# Fitting a nanobody to PilT

This site on the bacterial twitching motility protein PilT mixes oily and charged chemistry: leucines lie among arginine, histidine and acidic side chains on a mostly helical surface. A binder has to cover the nonpolar parts without stranding polar groups away from water. All structures and effects described here are computer predictions, and none has been confirmed by experiment.

Target sequence: MATYVITPEVALHLVRDGAATPAGHQLPAPTLLRSQLLSLLYGAVRRGELAERDAERALDAVRALRIRLLGDRVLQATAWRIAERLGLPDTLDAEYLALTRLQADALVTLDPALAAAAEGVVPTAPVEVLTGAHRPGGQGRA

Starting nanobody: QVQLVETGGGLVQPGGSLRLSCTASGFPFFVETMTWYRQAPGKQRELVAVIDSKGSSTNYTDSVRGRFTISRDNTKNMVYLQMNSLKPEDTAVYYCNVKGSESWGQGTQVTVSS

Computed backbone of the complex, before any changes:
Amino acid sequence: MATYVITPEVALHLVRDGAATPAGHQLPAPTLLRSQLLSLLYGAVRRGELAERDAERALDAVRALRIRLLGDRVLQATAWRIAERLGLPDTLDAEYLALTRLQADALVTLDPALAAAAEGVVPTAPVEVLTGAHRPGGQGRA
Amino acid sequence: QVQLVETGGGLVQPGGSLRLSCTASGFPFFVETMTWYRQAPGKQRELVAVIDSKGSSTNYTDSVRGRFTISRDNTKNMVYLQMNSLKPEDTAVYYCNVKGSESWGQGTQVTVSS
Repeated sequence: MATYVITPEVALHLVRDGAATPAGHQLPAPTLLRSQLLSLLYGAVRRGELAERDAERALDAVRALRIRLLGDRVLQATAWRIAERLGLPDTLDAEYLALTRLQADALVTLDPALAAAAEGVVPTAPVEVLTGAHRPGGQGRA
Repeated sequence: QVQLVETGGGLVQPGGSLRLSCTASGFPFFVETMTWYRQAPGKQRELVAVIDSKGSSTNYTDSVRGRFTISRDNTKNMVYLQMNSLKPEDTAVYYCNVKGSESWGQGTQVTVSS
């Protein structure tokens, strides 16, 4: 049993082959994730990187995941202090770091900058931990 | 569903160049970290190059660093591998892949031979 904080990009990664909530894992995220996911999909459509119908499908698929959304005052205060300590330009990444420190075993991210910010602050885990135990026939994790 | 189609392989002399292409479909390509792997006969598939979702961060295995360049075009759902100064040891089937995925294409054969 493990608890992993996930980001909007990781949520989209999880649903790429169909909705699959990892058995025995909890997936918390800041409530910020909802707004960021919507903005991320909208921007991709505007840039021509995703068709609108595919954005709608992706949004529905992420809604079918069992993501536990959190956003209380303790999270906000912790995110502020982390952002100050790291010299960040805003608190957005710090919300993911704060939630990881407060309630999770590790942060899972696809963004190298967020992974770098997590060093010395919270543990991280590779995205492969979210896809289940094993995938026979492969040469390991890609 | 993740679908990946690699093209651009062929026969080339040592010192030559090739550009591989990978067409991706069936998923939100723009959020994914993409990779190139290669597999020579009788060997395990090995990582060659990695590119983050925005194309701003890349990394390479030591044996190709400085000779190969990974790039992407998110509006076309494409990943590329520019291979320069090719050597016989670069002979392999080349595959693109989504980091953390077990979905593989058929690959494209690169043969470097006199």

Numbering is sequential along each chain and follows no antibody scheme. Changes are always in the binder, mostly in its loops CDR1, CDR2 and CDR3. Each variant is built from and compared with the running best, initially the starting nanobody.

## CDR1 and CDR3 along the helices and Arg16

Q: Binder Phe30, in CDR1, rests against target Leu40, Leu41, Ala44 and Glu49. What does Phe30Tyr do?

A: Computed binding goes down sharply, and the model cannot place the binder with confidence. The added hydroxyl may be too polar or too bulky for this largely oily spot.

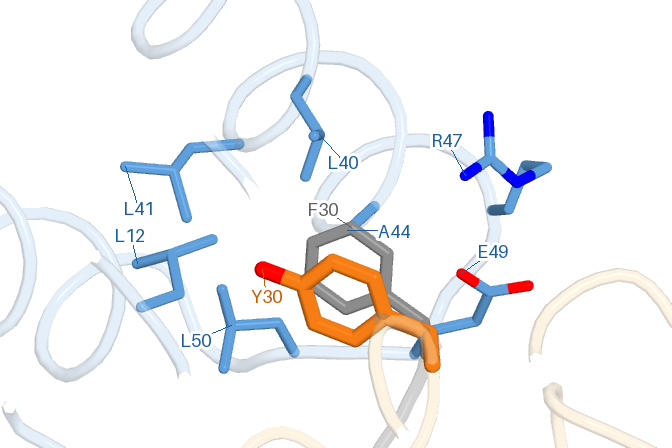
Phe30Tyr near target Leu40, Leu41, Ala44 and Glu49, with the old side chain gray, the new one orange and target residues blue. Throughout, dashed lines are the polar contacts of just the one model drawn; some don't hold up in repeat predictions, and the text doesn't count them.

Q: What about Ser101Thr in CDR3, where the serine only grazes target Arg16 and Asp17?

A: Predicted affinity is higher, making this the running best. Thr101 and binder Pro28 now lie against Arg16, although binder Gly100 loses its backbone hydrogen bond to it. The extra methyl plausibly suits the arginine's hydrocarbon stem.

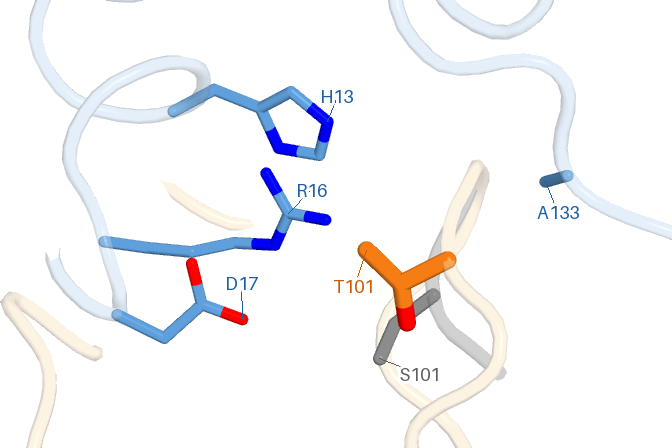
Ser101Thr beside target Arg16 and Asp17.

Q: Pro28 in CDR1 now touches target Arg16. How does Pro28Phe fare?

A: It is predicted to boost binding and is kept. The ring reaches target Leu12, Val15, Leu50 and Ala58, probably covering oily surface that proline cannot. Binder Gln1 and Gly26 gain backbone hydrogen bonds to target Asp17, and Phe30 trades target Leu41 for Leu50.

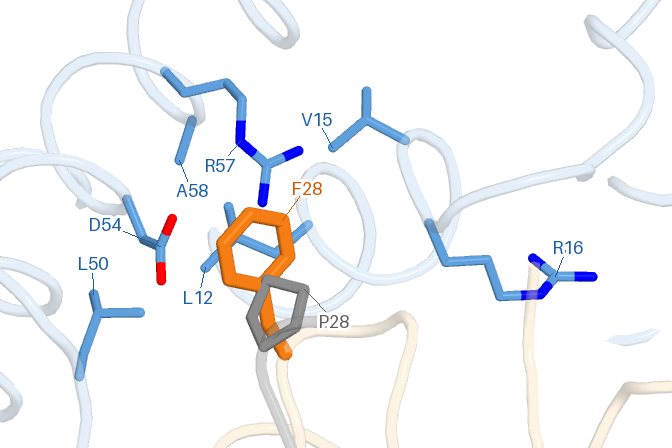
Pro28Phe among target Leu12, Val15, Leu50 and Ala58.

Q: Lys99 in CDR3 only skims target His13, Val127 and Glu128 at this stage. Does Lys99Gln matter?

A: Computed binding holds steady, so lysine stays. Glutamine skims the same residues, suggesting that the charge contributes little here.

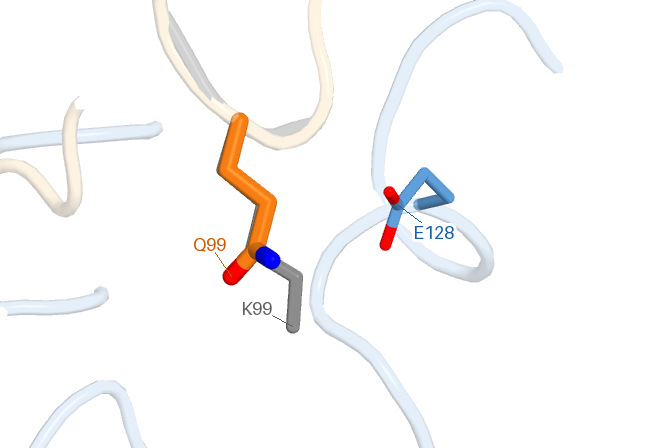
Lys99Gln near target Glu128.

Q: With Phe28 among target Leu12, Val15, Leu50 and Ala58, and Lys99 still peripheral, what follows from Phe28Pro/Lys99Gln?

A: By the model, this variant is far less likely to bind, and it is dropped. Pro28 only brushes Arg16, Gln99 remains peripheral, and the hydrogen bonds to target Asp17 vanish. Since Lys99Gln alone is neutral, losing the ring is the likely cause.

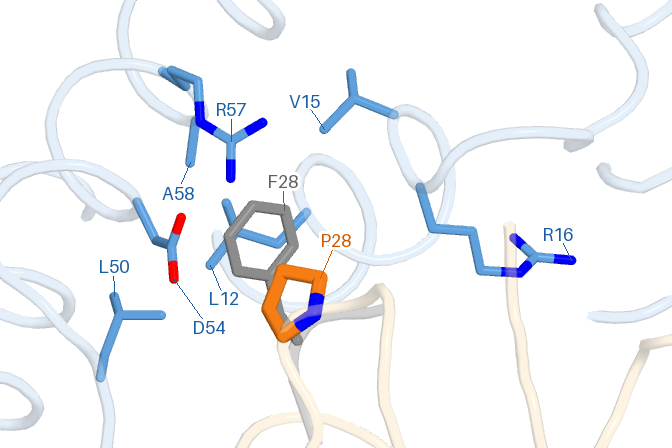
Phe28Pro near target Leu12, Val15, Leu50 and Ala58.

## The patch at Leu110 and Pro112

Q: Thr33 in CDR1 has no steady contact with the target. What happens with Thr33Ile?

A: Computed binding goes up, and the change is carried forward. Ile33 meets target Leu110, while binder Gln1 loses its hydrogen bond to Asp17. A longer, wholly nonpolar side chain seems a better partner for the leucine.

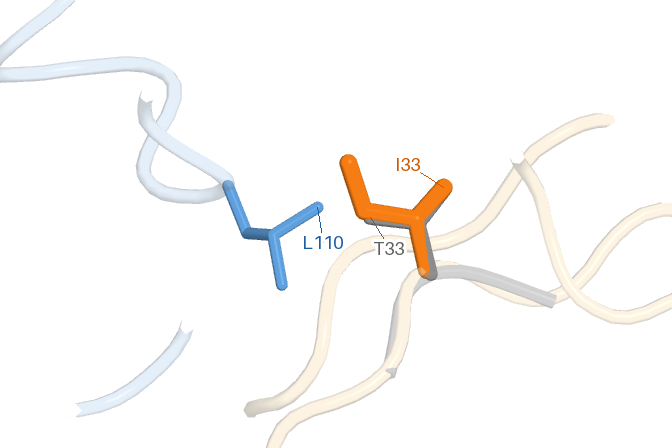
Thr33Ile beside target Leu110.

Q: Asp52 in CDR2 leans on target Pro112. What is the effect of Asp52Glu?

A: Predicted affinity is about the same, and aspartate remains. Glutamate also leans on Pro112, so its extra length apparently finds nothing new.

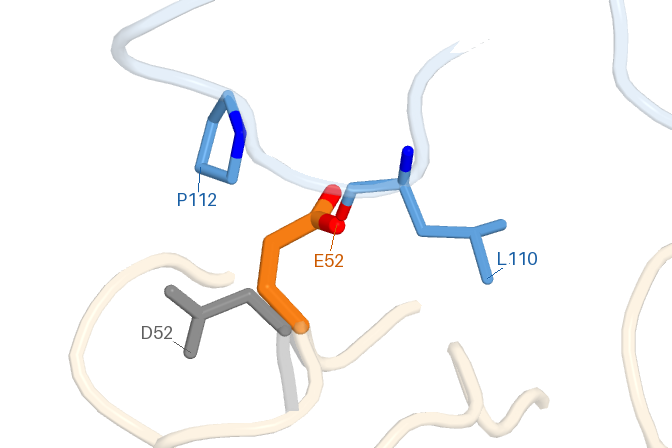
Asp52Glu near target Leu110 and Pro112.

## CDR1 from Asp17 to Glu9

Q: Binder Gly26 shares a backbone hydrogen bond with target Asp17, and Phe30 contacts Leu40, Ala44, Glu49 and Leu50. How does Gly26Asn/Phe30Leu compare?

A: The pair is predicted to diminish binding greatly and is discarded. Asn26 loses the bond and just grazes Arg16, while Leu30 keeps only Ala44. Binder Phe28 gains Arg16 and Val31 gains Leu40. Leucine may underfill the ring's space, but neither change is tested alone.

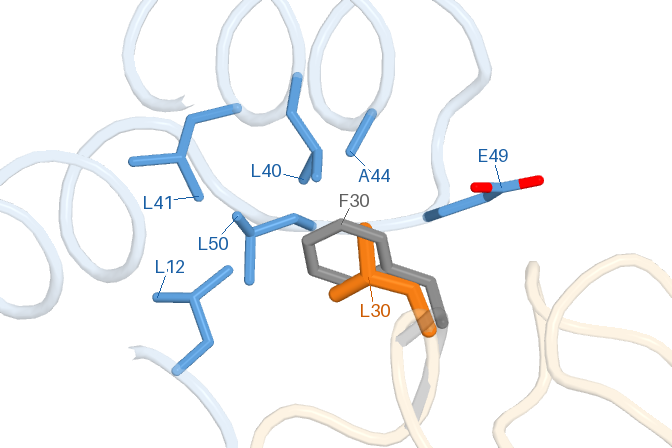
Phe30Leu near target Leu40, Ala44, Glu49 and Leu50.

Q: Gly26 still bonds to target Asp17, and its CDR1 neighbour Phe27 lies against Arg16. What does Gly26Val/Phe27Ala do?

A: The model finds this variant more likely to bind, and it becomes the running best. The Asp17 bond goes, but Val26, Ala27 and Phe28 all contact Arg16. Redistributing bulk may fit the loop better around the arginine, though the credit cannot be divided between the changes.

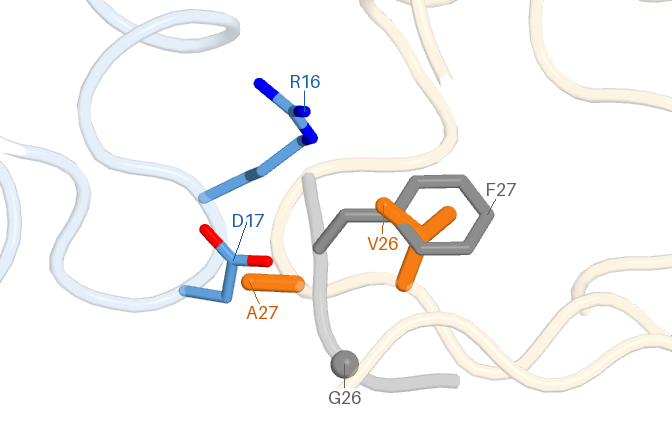
Gly26Val/Phe27Ala beside target Arg16 and Asp17.

Q: Val31 in CDR1 sits against target Glu9 and Leu12. What comes of Val31Leu?

A: Predicted affinity is much lower, so valine stays. Leucine keeps both partners, but binder Phe30 loses Leu12, and binder Glu32 gives up its hydrogen bond and packing with His13. Glu32 instead forms a salt bridge with target Arg16, and framework Thr75 touches target Gly48. The larger side chain seems to shift the loop.

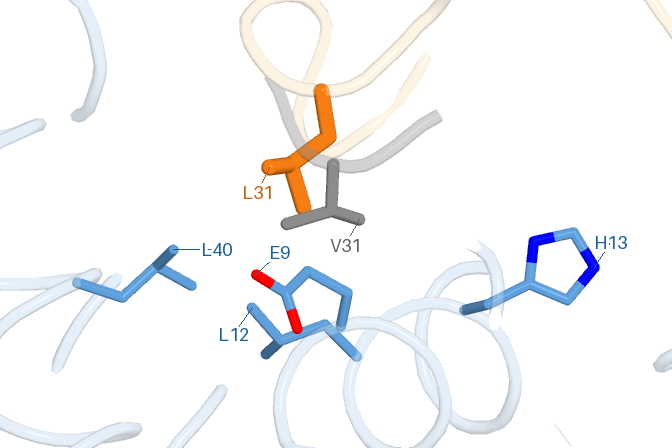
Val31Leu near target Glu9, Leu12 and His13.

## CDR3 facing Glu128

Q: In the running best, Lys99 now forms a salt bridge with target Glu128. How does Lys99His fare?

A: Computed binding barely moves, and the change is not kept. Histidine loses the bridge and only skirts target His13, Leu110, Val127 and Glu128. The ion pair may be worth little because water competes for both charges.

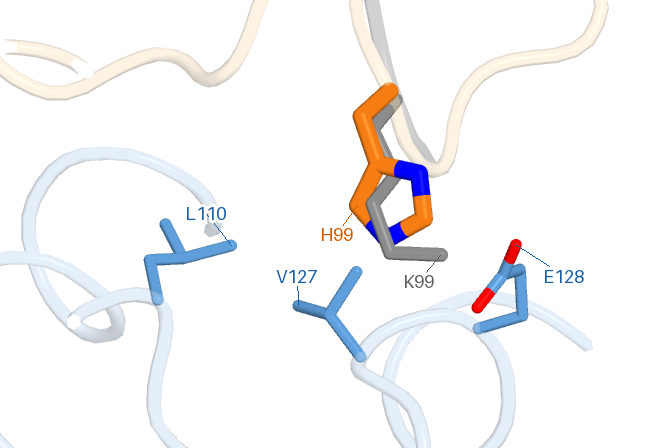
Lys99His near target Leu110, Val127 and Glu128.

Q: Binder Gly100 passes lightly by target His13, Arg16, Val127, Glu128 and Thr131. What happens with Gly100Ser?

A: Computed binding goes down steeply, and glycine is retained. Serine hydrogen-bonds to His13 and contacts Glu128, so the contacts do not explain the loss. The loop may need a backbone shape that favors glycine.

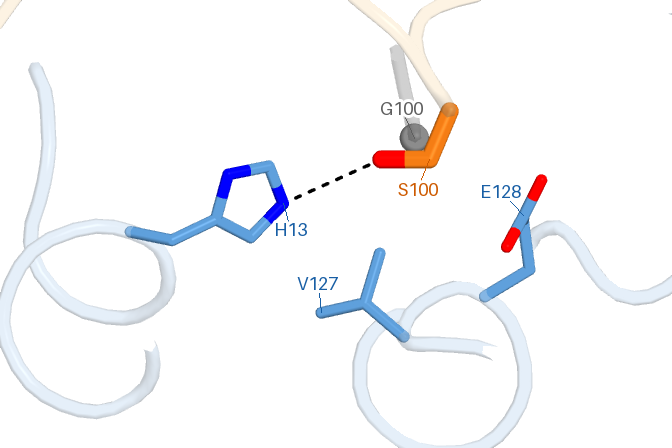
Gly100Ser near target His13, Val127 and Glu128.

Q: And Gly100Met, at the same lightly touching position?

A: This is predicted to diminish binding severely and is set aside. Methionine presses against target Glu128, and binder Lys99 loses its salt bridge. Since serine also does poorly, the cost probably comes from having a side chain here at all.

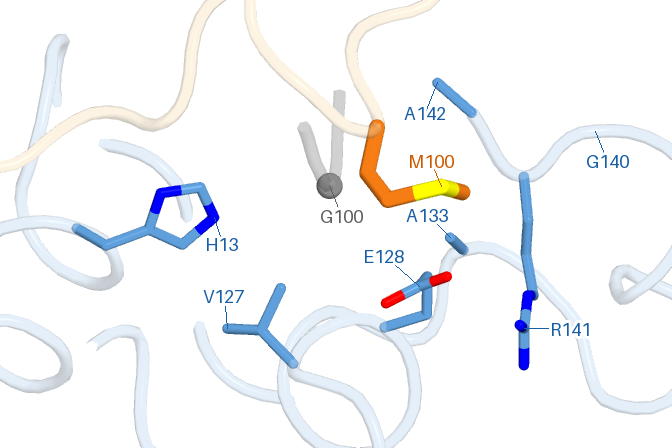
Gly100Met near target His13, Val127 and Glu128.

## Around His13 and its flanking patches

Q: Binder Glu32 packs and hydrogen-bonds with target His13, while Asp52 touches Pro112. What does Glu32Asn/Asp52Ile do?

A: The variant is much less likely to bind, by the model, and is not kept. Asn32 retains the hydrogen bond but loses the packing, Ile52 still touches Pro112, and binder Lys99 gains packing with Glu128. Shorter reach at position 32 or the loss of either negative charge could be responsible.

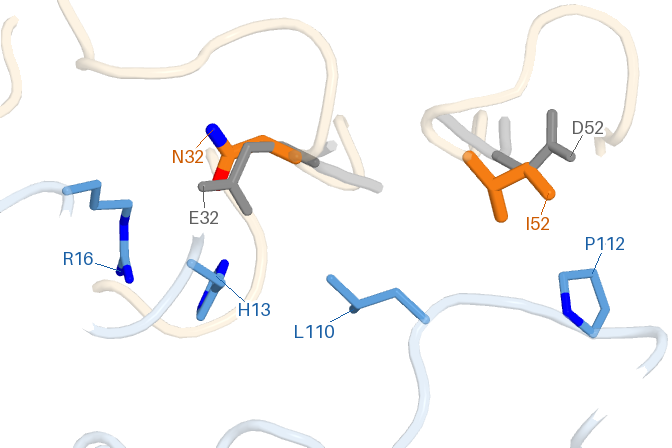
Glu32Asn/Asp52Ile near target His13, Arg16, Leu110 and Pro112.

Q: Thr101 in CDR3 now makes only glancing contact with target His13 and Arg16. What about Thr101Ile?

A: Predicted affinity is essentially unchanged, so threonine stays. Isoleucine lies more closely against both residues, yet threonine's branched shape may already supply what this position needs.

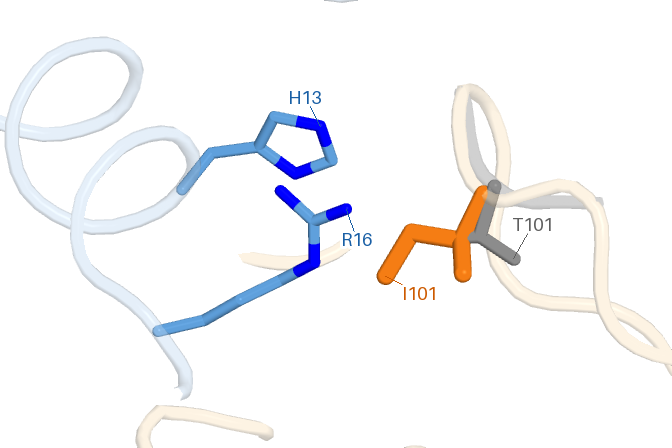
Thr101Ile beside target His13 and Arg16.

Q: Phe28 in CDR1 contacts target Leu12, Val15, Arg16, Leu50 and Ala58. How does Phe28Met compare?

A: Computed binding goes down a long way, and phenylalanine remains. Methionine loses Val15 and Arg16 while keeping the rest, and binder Gly100 gains a backbone hydrogen bond to Glu128. A flexible chain probably fills this patch less well than a broad ring.

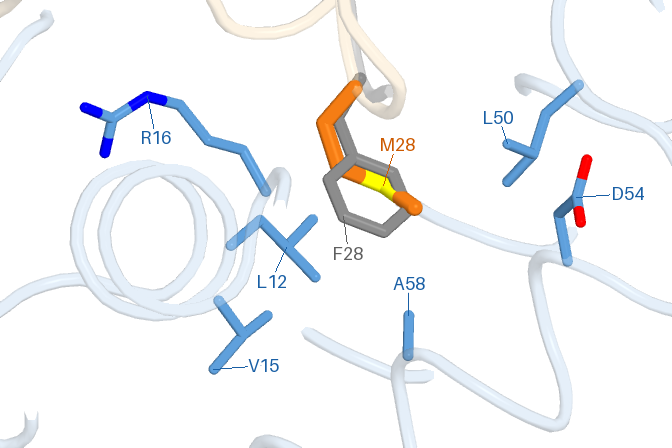
Phe28Met among target Leu12, Val15, Arg16, Leu50 and Ala58.

Q: What does Lys99Gln do now that the lysine has its salt bridge to target Glu128?

A: There is no real shift in predicted affinity, and the running best stands. Glutamine only brushes target His13, Val127 and Glu128, while binder Glu102 picks up target Ala133. Again the bridge looks dispensable.

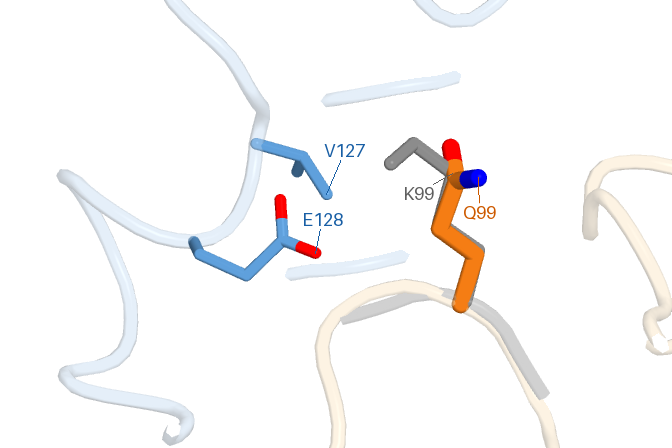
Lys99Gln near target Val127 and Glu128.

## The whole interface

The best design overall carries Gly26Val/Phe27Ala/Pro28Phe/Thr33Ile/Ser101Thr. Its predicted affinity is far higher than the starting nanobody's, and its interface is modelled with confidence.

Final nanobody: QVQLVETGGGLVQPGGSLRLSCTASVAFFFVEIMTWYRQAPGKQRELVAVIDSKGSSTNYTDSVRGRFTISRDNTKNMVYLQMNSLKPEDTAVYYCNVKGTESWGQGTQVTVSS

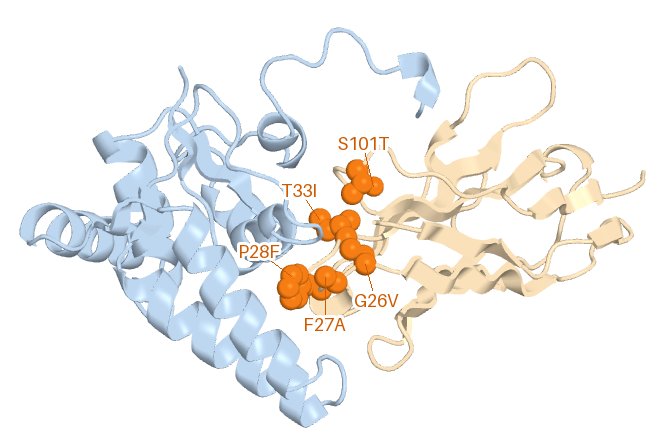
The final complex, with the target pale blue, the binder pale orange and the side chains that differ from the start as orange spheres.

The predictions favor a binder anchored by CDR1. They prefer phenylalanine at position 28, against target Leu12, Val15, Arg16, Leu50 and Ala58, and at position 30, against Leu12, Leu40, Ala44, Glu49 and Leu50. Compact Val31 suits target Glu9 and Leu12, and nonpolar Ile33 suits Leu110. Binder Val26 and Ala27 work as a pair beside target Arg16, and Glu32 is worth keeping against His13, though it is never changed alone.

Elsewhere, the model favors glycine at binder position 100 and a branched threonine or isoleucine at 101. Position 52 accepts either acid beside target Pro112, and position 99 tolerates lysine, glutamine or histidine. The predictions argue against proline or methionine at 28, tyrosine at 30, leucine at 31, serine or methionine at 100, and the pairs Gly26Asn/Phe30Leu and Glu32Asn/Asp52Ile. Overall, they reward well-fitted nonpolar contact more than added hydrogen bonds or salt bridges.